# Side-chain swaps in a nanobody against ribosomal protein L7AE

The target is LSU ribosomal protein L7AE from unclassified Oscillospiraceae.

Target sequence: MTEEDKILRFIGLAMRAGKVVSGFDATVSAMRAGQCRLLILSKDISANTLNKLMDRAAECDDDQLAAYSFATARQLGDAIGRTDRAVLAITDEGFASKLAQMIEEIDDTKEIC

Starting nanobody, numbered sequentially along the chain: QVQLAETGGGLVQPGGARTLSCAASESISSFHGMGWYRQAPGKPRELVAEIYKRIPGGYGDSLKGRFTISRDNAANTVNLQMNNLAPEDTALYYCNARRYVGGESYQYWGQGTQVTVSS

All structures and binding effects here are computed estimates that experiments would have to confirm.

Trial 1. The nanobody swaps are isoleucine 55 to tryptophan, arginine 98 to asparagine and tyrosine 100 to arginine. The variant is far less likely to bind, by the model, and has no reliable placement. In the parent sequence, Ile55 rests against target Leu50 and Met54, Arg98 forms a salt bridge with target Asp55, and Tyr100 covers target Ala58 and Glu59. Any of these contacts could account for the decline.

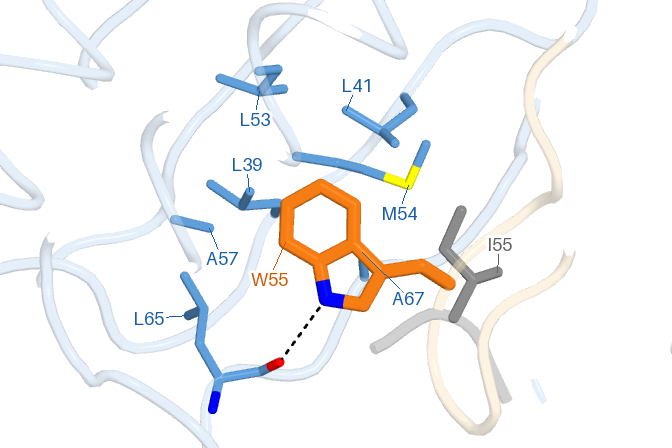
Isoleucine 55 (old side chain, gray) to tryptophan (new, orange), with target residues including Leu41, Met54 and Ala67 in blue. The close-ups each come from a single predicted structure, whose polar contacts are dashed; the text goes by what most predictions agree on, which may be fewer bonds.

Trial 2. Arginine 98 to asparagine is tested alone in CDR3. The modelled interface deteriorates sharply, leaving no dependable pose. Short, neutral asparagine cannot reproduce the salt bridge to target Asp55, which suggests that this charge pair anchors the nanobody.

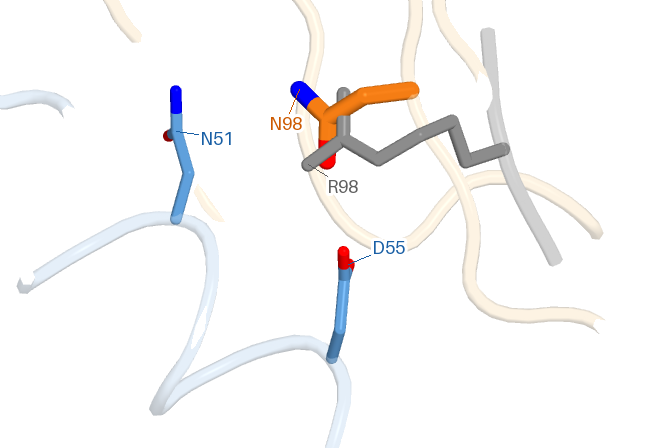
Arginine 98 to asparagine, with target Asn51 and Asp55.

Trial 3. Glycine 58 to alanine and tyrosine 59 to glycine in CDR2 accompany tyrosine 100 to histidine. The modelled interface improves, and this variant becomes the parent sequence. Position 58 gives up a marginal contact with target Ile112 and Cys113, and position 59 leaves target Leu50, while His100 covers target Ala58 and Glu59 as tyrosine did. These contacts neither explain the gain nor single out a swap.

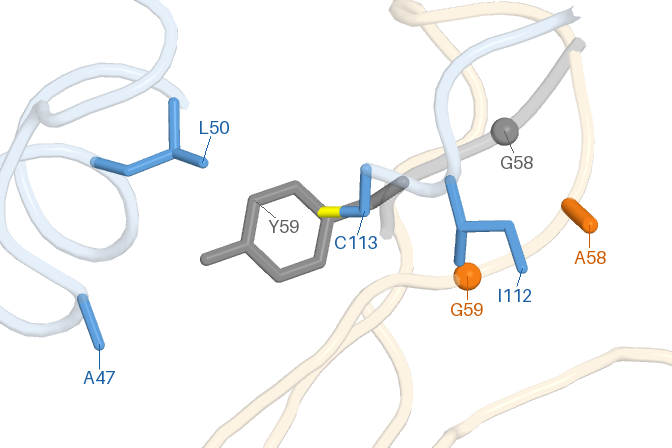
Glycine 58 to alanine and tyrosine 59 to glycine, with target Ala47, Leu50, Ile112 and Cys113.

Trial 4. Histidine 100 to tyrosine reverses one of those swaps. By the model, binding becomes much less likely. Tyrosine still meets target Ala58 and Glu59, but framework Tyr37 loses its hydrogen bond to target Asn51, and nanobody Arg54 stops leaning on target Ala67. Histidine is favored in this background, perhaps because its smaller ring lets the rest of the nanobody seat more closely.

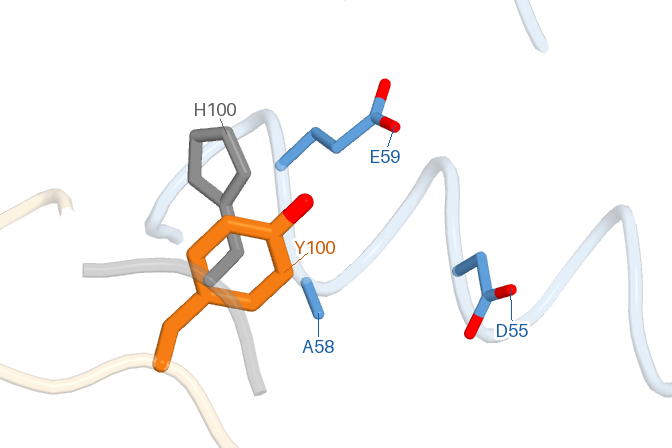
Histidine 100 to tyrosine, with target Asp55, Ala58 and Glu59.

Trial 5. Histidine 32 to serine, glycine 59 to phenylalanine and serine 105 to alanine come together. The modelled interface deteriorates greatly. In CDR1, Ser32 keeps neither histidine's hydrogen bond to target Asp55 nor its contact with target Ala58. Phe59 finds a patch including target Leu41, Ile45 and Leu50, and position 105 grazes target Asp55 instead of Glu59. The nanobody moves, gaining CDR2 backbone hydrogen bonds, but its Glu50 and Tyr52 release target Asn51. The new contacts apparently do not compensate.

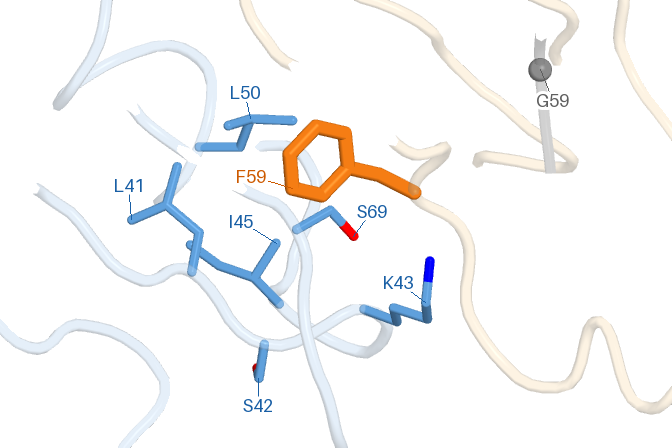
Glycine 59 to phenylalanine, with target Leu41, Ile45 and Leu50, the parent overlaid on the new pose.

Trial 6. The swaps are isoleucine 55 to valine, arginine 98 to lysine and histidine 100 to tyrosine. This nanobody is much less likely to bind, by the model, and cannot be positioned with confidence. Valine offers less nonpolar surface to target Leu50 and Met54, and lysine keeps the charge facing target Asp55 but lacks arginine's forked tip. Tyr100 is already unfavorable alone, so neither conservative swap can be judged.

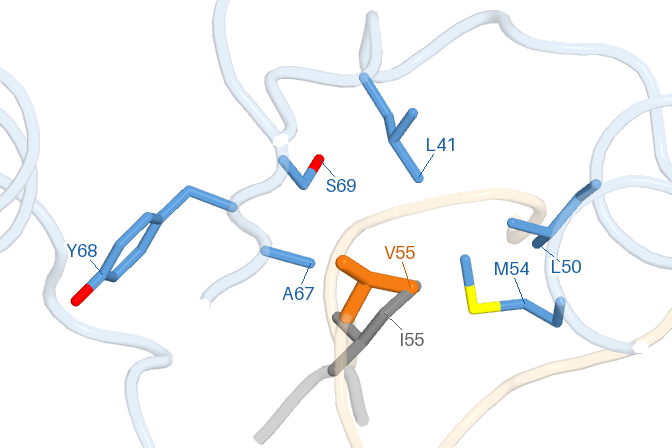
Isoleucine 55 to valine, with target Leu41, Leu50 and Met54.

Trial 7. Tyrosine 52 to methionine is combined with proline 56 to tyrosine and serine 105 to threonine. A large deterioration of the modelled interface follows, with no trustworthy pose. Tyr52 of CDR2 normally lies across target Leu50, Asn51 and Met54 and hydrogen-bonds to the Asn51 backbone, using a hydroxyl that methionine lacks. Pro56 and Ser105 only brush the target, although replacing proline could also loosen the loop.

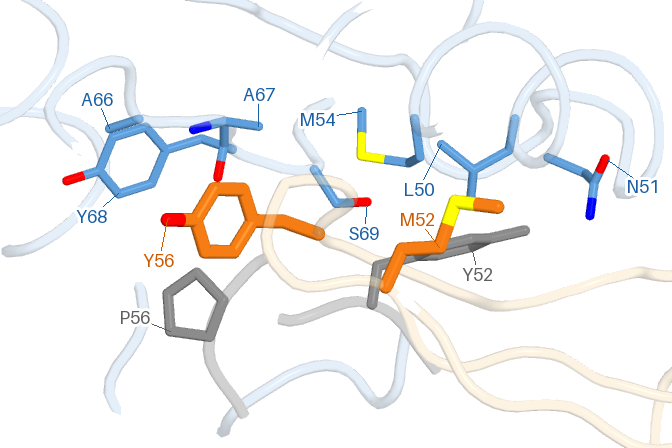
Tyrosine 52 to methionine and proline 56 to tyrosine, overlaid on the parent pose, with target Leu50, Asn51, Met54 and Ala67.

Trial 8. Arginine 54 to tryptophan is a single swap in CDR2. Binding is less likely, by the model. Tryptophan stays against target Met54 and Ala57, also contacts target Ala58 and Leu65, and makes a main-chain hydrogen bond with target Ala67. However, arginine's hydrogen bonds to the backbone of target Ala57, Asp62 and Leu65 disappear. This junction of helix and loop seems to favor a long hydrogen-bond donor over nonpolar bulk.

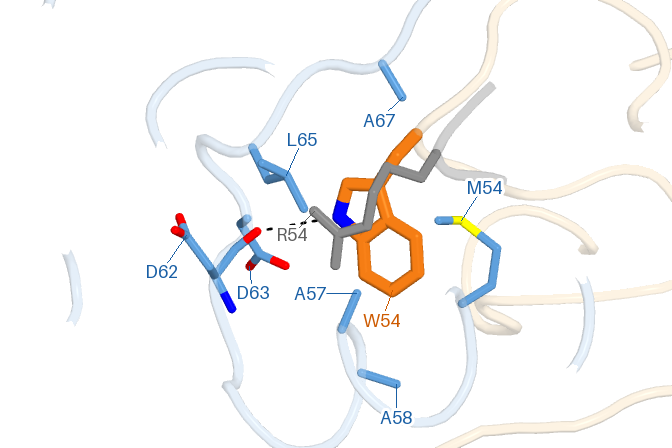
Arginine 54 to tryptophan, with target Met54, Ala57, Asp62 and Leu65.

Trial 9. With histidine 32 to lysine, the modelled interface deteriorates severely and the placement becomes uncertain. Lysine could in principle pair with target Asp55, but charge alone appears insufficient. Histidine's compact ring may be better shaped to bond with that residue while resting on target Ala58.

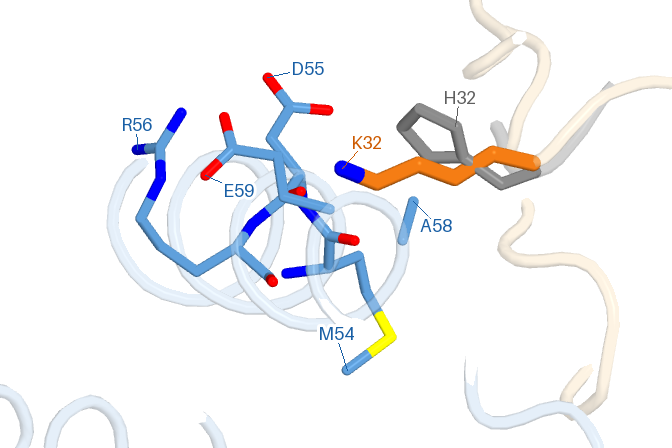
Histidine 32 to lysine, overlaid on the parent pose, with target Asp55, Ala58 and Glu59.

Trial 10. Arginine 54 to lysine, isoleucine 55 to valine and histidine 100 to arginine are made together. The model rates binding as far less likely. In an altered pose, Lys54 makes none of arginine's backbone hydrogen bonds, and Val55 slides from target Leu50 and Met54 to the strand residues around target Leu41 and Tyr68. Arg100 contacts target Ala58 but not Glu59, and nanobody Tyr37 releases target Asn51. The swaps' separate effects are unresolved.

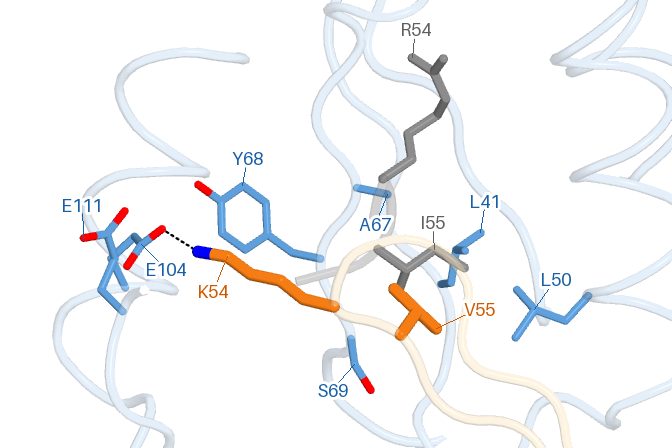
Arginine 54 to lysine and isoleucine 55 to valine, with target Leu41, Leu50, Ala67 and Tyr68, the parent overlaid on the new pose.

Trial 11. Arginine 54 to threonine, isoleucine 55 to glutamate and proline 56 to glycine alter adjacent CDR2 residues. The modelled interface deteriorates heavily, and no credible pose emerges. Threonine is probably too short for arginine's backbone partners, glutamate brings charge to the nonpolar site at target Leu50 and Met54, and glycine adds flexibility. Each could contribute.

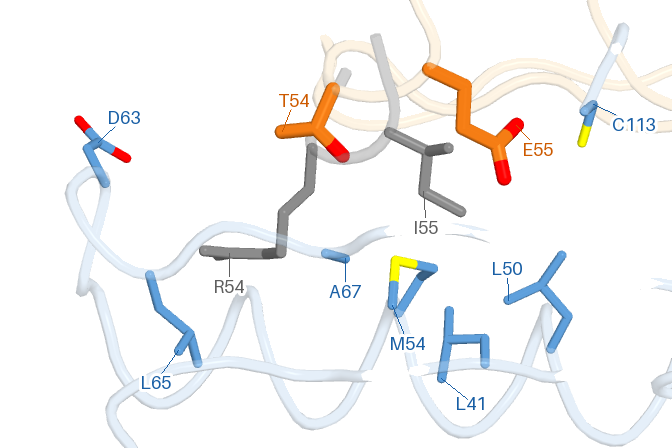
Arginine 54 to threonine and isoleucine 55 to glutamate, overlaid on the parent pose, with target Leu50, Met54 and Leu65.

Trial 12. Histidine 32 to serine joins glycine 59 to aspartate and arginine 98 to glutamine. By the model, the variant is far less likely to bind, and its position is unresolved. Gly59 has no lasting target contact to lose, but the other swaps replace both nanobody partners of target Asp55, a plausible cause.

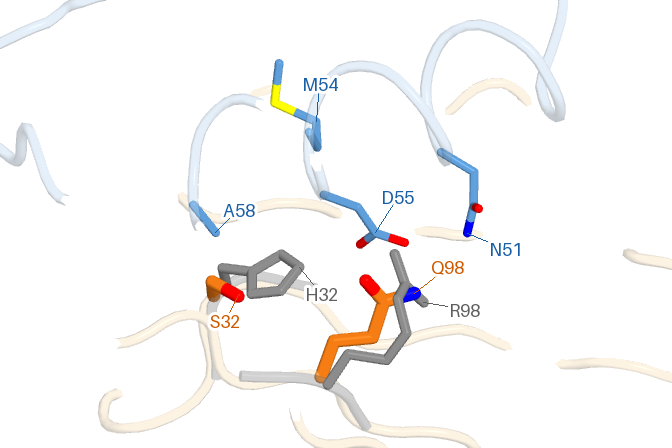
Histidine 32 to serine and arginine 98 to glutamine, overlaid on the parent pose, with target Asp55 and Ala58.

Trial 13. Isoleucine 55 to tyrosine is tested alone. The modelled interface deteriorates markedly. Tyrosine keeps target Leu50 but leaves Met54, reaching target Leu41 and Ala67 to Ser69 instead. The nanobody shifts, and its Arg54 no longer lies against target Met54, Ala57 and Ala67. The larger ring seems to gain its contacts at its neighbor's expense.

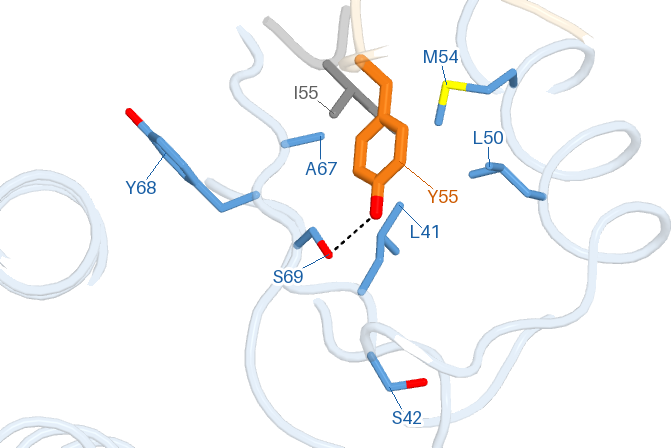
Isoleucine 55 to tyrosine, with target Leu41, Leu50, Met54 and Tyr68.

Trial 14. The swaps are histidine 32 to tyrosine, glycine 59 to tyrosine and histidine 100 to tyrosine. Binding becomes much less likely, by the model. Tyr32 preserves the hydrogen bond to target Asp55, Tyr100 keeps histidine's partners, and Tyr59 finds no lasting contact. As the pose changes, nanobody Arg98 gains a hydrogen bond to target Asn51, but Tyr52 stops resting against that residue and Arg54 stops leaning on target Ala67. The last loss echoes Tyr100 alone.

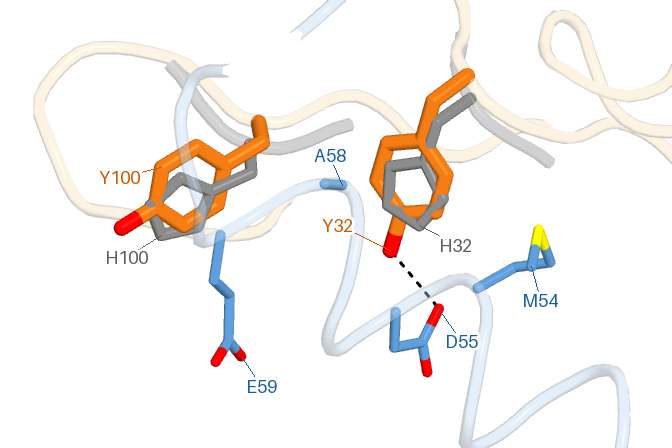
Histidine 32 and histidine 100 to tyrosine, with target Asp55, Ala58 and Glu59.

Trial 15. Isoleucine 55 to tyrosine is combined with glycine 59 to threonine and serine 105 to glycine. The modelled interface deteriorates steeply. Neither Thr59 nor Gly105 holds the target, while Tyr55 again trades target Met54 for the strand residues. Nanobody Arg54 slips off target Met54 and Ala67, so the tyrosine may be enough to explain the result.

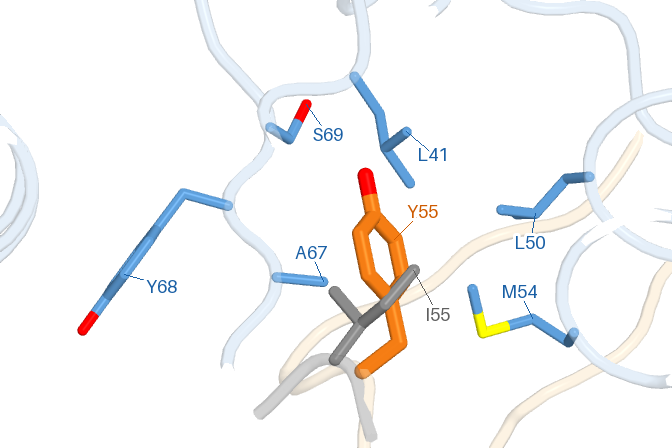
Isoleucine 55 to tyrosine, with target Leu50, Met54, Ala67 and Ser69.

Trial 16. Alanine 58 to asparagine changes the nanobody's CDR2. The variant is more likely to bind, by the model, and becomes the parent sequence. Neither side chain makes a persistent target contact, so the contacts leave the gain unexplained. An effect on loop shape is possible.

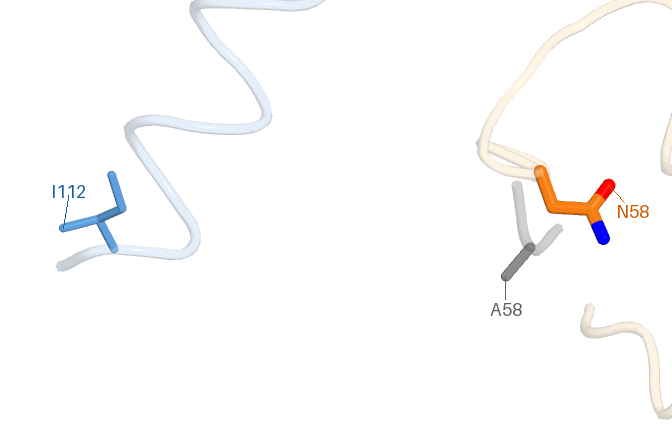
Nanobody alanine 58 to asparagine, with target Ile112.

Trial 17. With tyrosine 52 to serine, the modelled interface deteriorates. Serine keeps target Met54 but loses Leu50 and Asn51, including the backbone hydrogen bond. The nanobody resettles, its His32 and Glu50 gaining contacts while its Arg54 lets go of target Ala57. A hydroxyl appears insufficient without the ring's reach and surface.

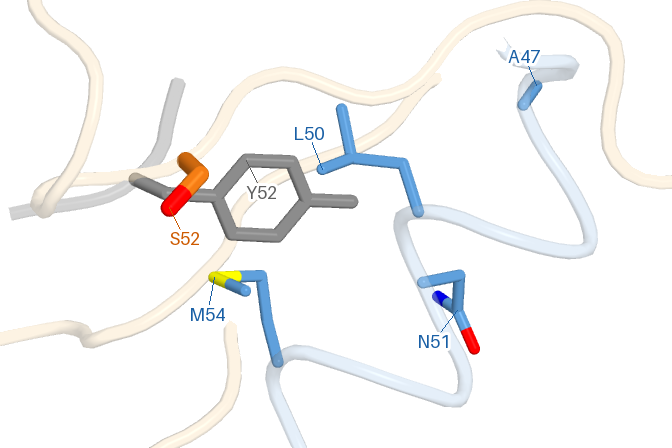
Tyrosine 52 to serine, with target Leu50, Asn51 and Met54.

Trial 18. Histidine 32 to tryptophan, arginine 54 to asparagine and serine 105 to histidine are introduced together. The model finds binding far less likely and yields no reliable arrangement. Tryptophan may crowd the site at target Asp55 and Ala58, and asparagine probably cannot span arginine's backbone partners. Ser105 only skims target Glu59, but no swap is isolated.

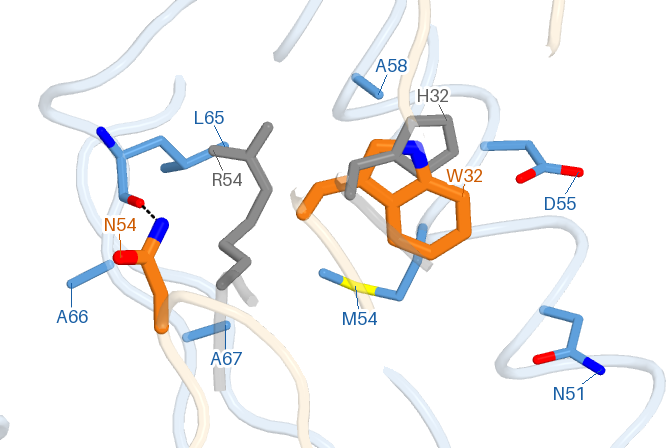
Histidine 32 to tryptophan and arginine 54 to asparagine, with target Met54, Asp55, Ala58 and Leu65.

The best design is that of trial 16, which differs from the start by glycine 58 to asparagine, tyrosine 59 to glycine and tyrosine 100 to histidine. It is more likely to bind than the start, by the model, and its interface is confidently predicted.

Final sequence: QVQLAETGGGLVQPGGARTLSCAASESISSFHGMGWYRQAPGKPRELVAEIYKRIPGNGGDSLKGRFTISRDNAANTVNLQMNNLAPEDTALYYCNARRHVGGESYQYWGQGTQVTVSS

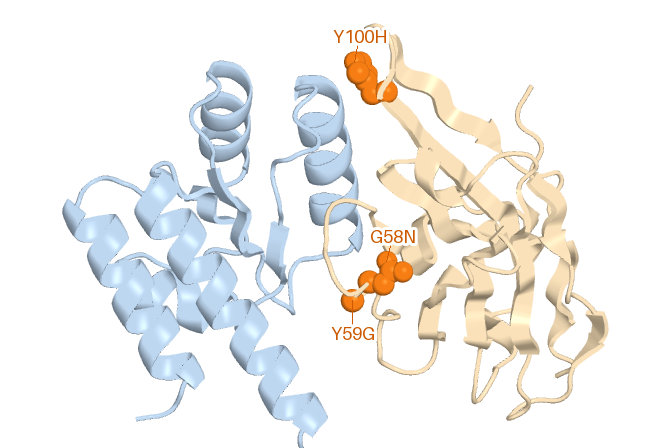
The whole final complex, with the target pale blue, the nanobody pale orange and side chains that differ from the start as orange spheres.

The predictions favor a binder that grips the target helix from Ala47 to Glu59 and the loop beyond it. Target Asp55 is best served by nanobody Arg98 and His32, a salt bridge beside a compact hydrogen-bonding ring. Target Asn51 takes hydrogen bonds from nanobody Tyr37, Glu50 and Tyr52. The nonpolar patch at target Leu50 and Met54 suits the ring of Tyr52 and the medium-sized aliphatic Ile55. The backbone of target Ala57, Asp62 and Leu65 calls for a long donor, Arg54, and target Ala58 and Glu59 favor histidine over tyrosine at nanobody position 100. Nanobody Asn58 is preferred to alanine without any direct contact.

The predictions argue against neutralizing nanobody position 98, placing lysine at 32, shrinking 52, or putting a large ring at 54 or 55. Added contacts do not help in these trials when they come with the loss of the established ones.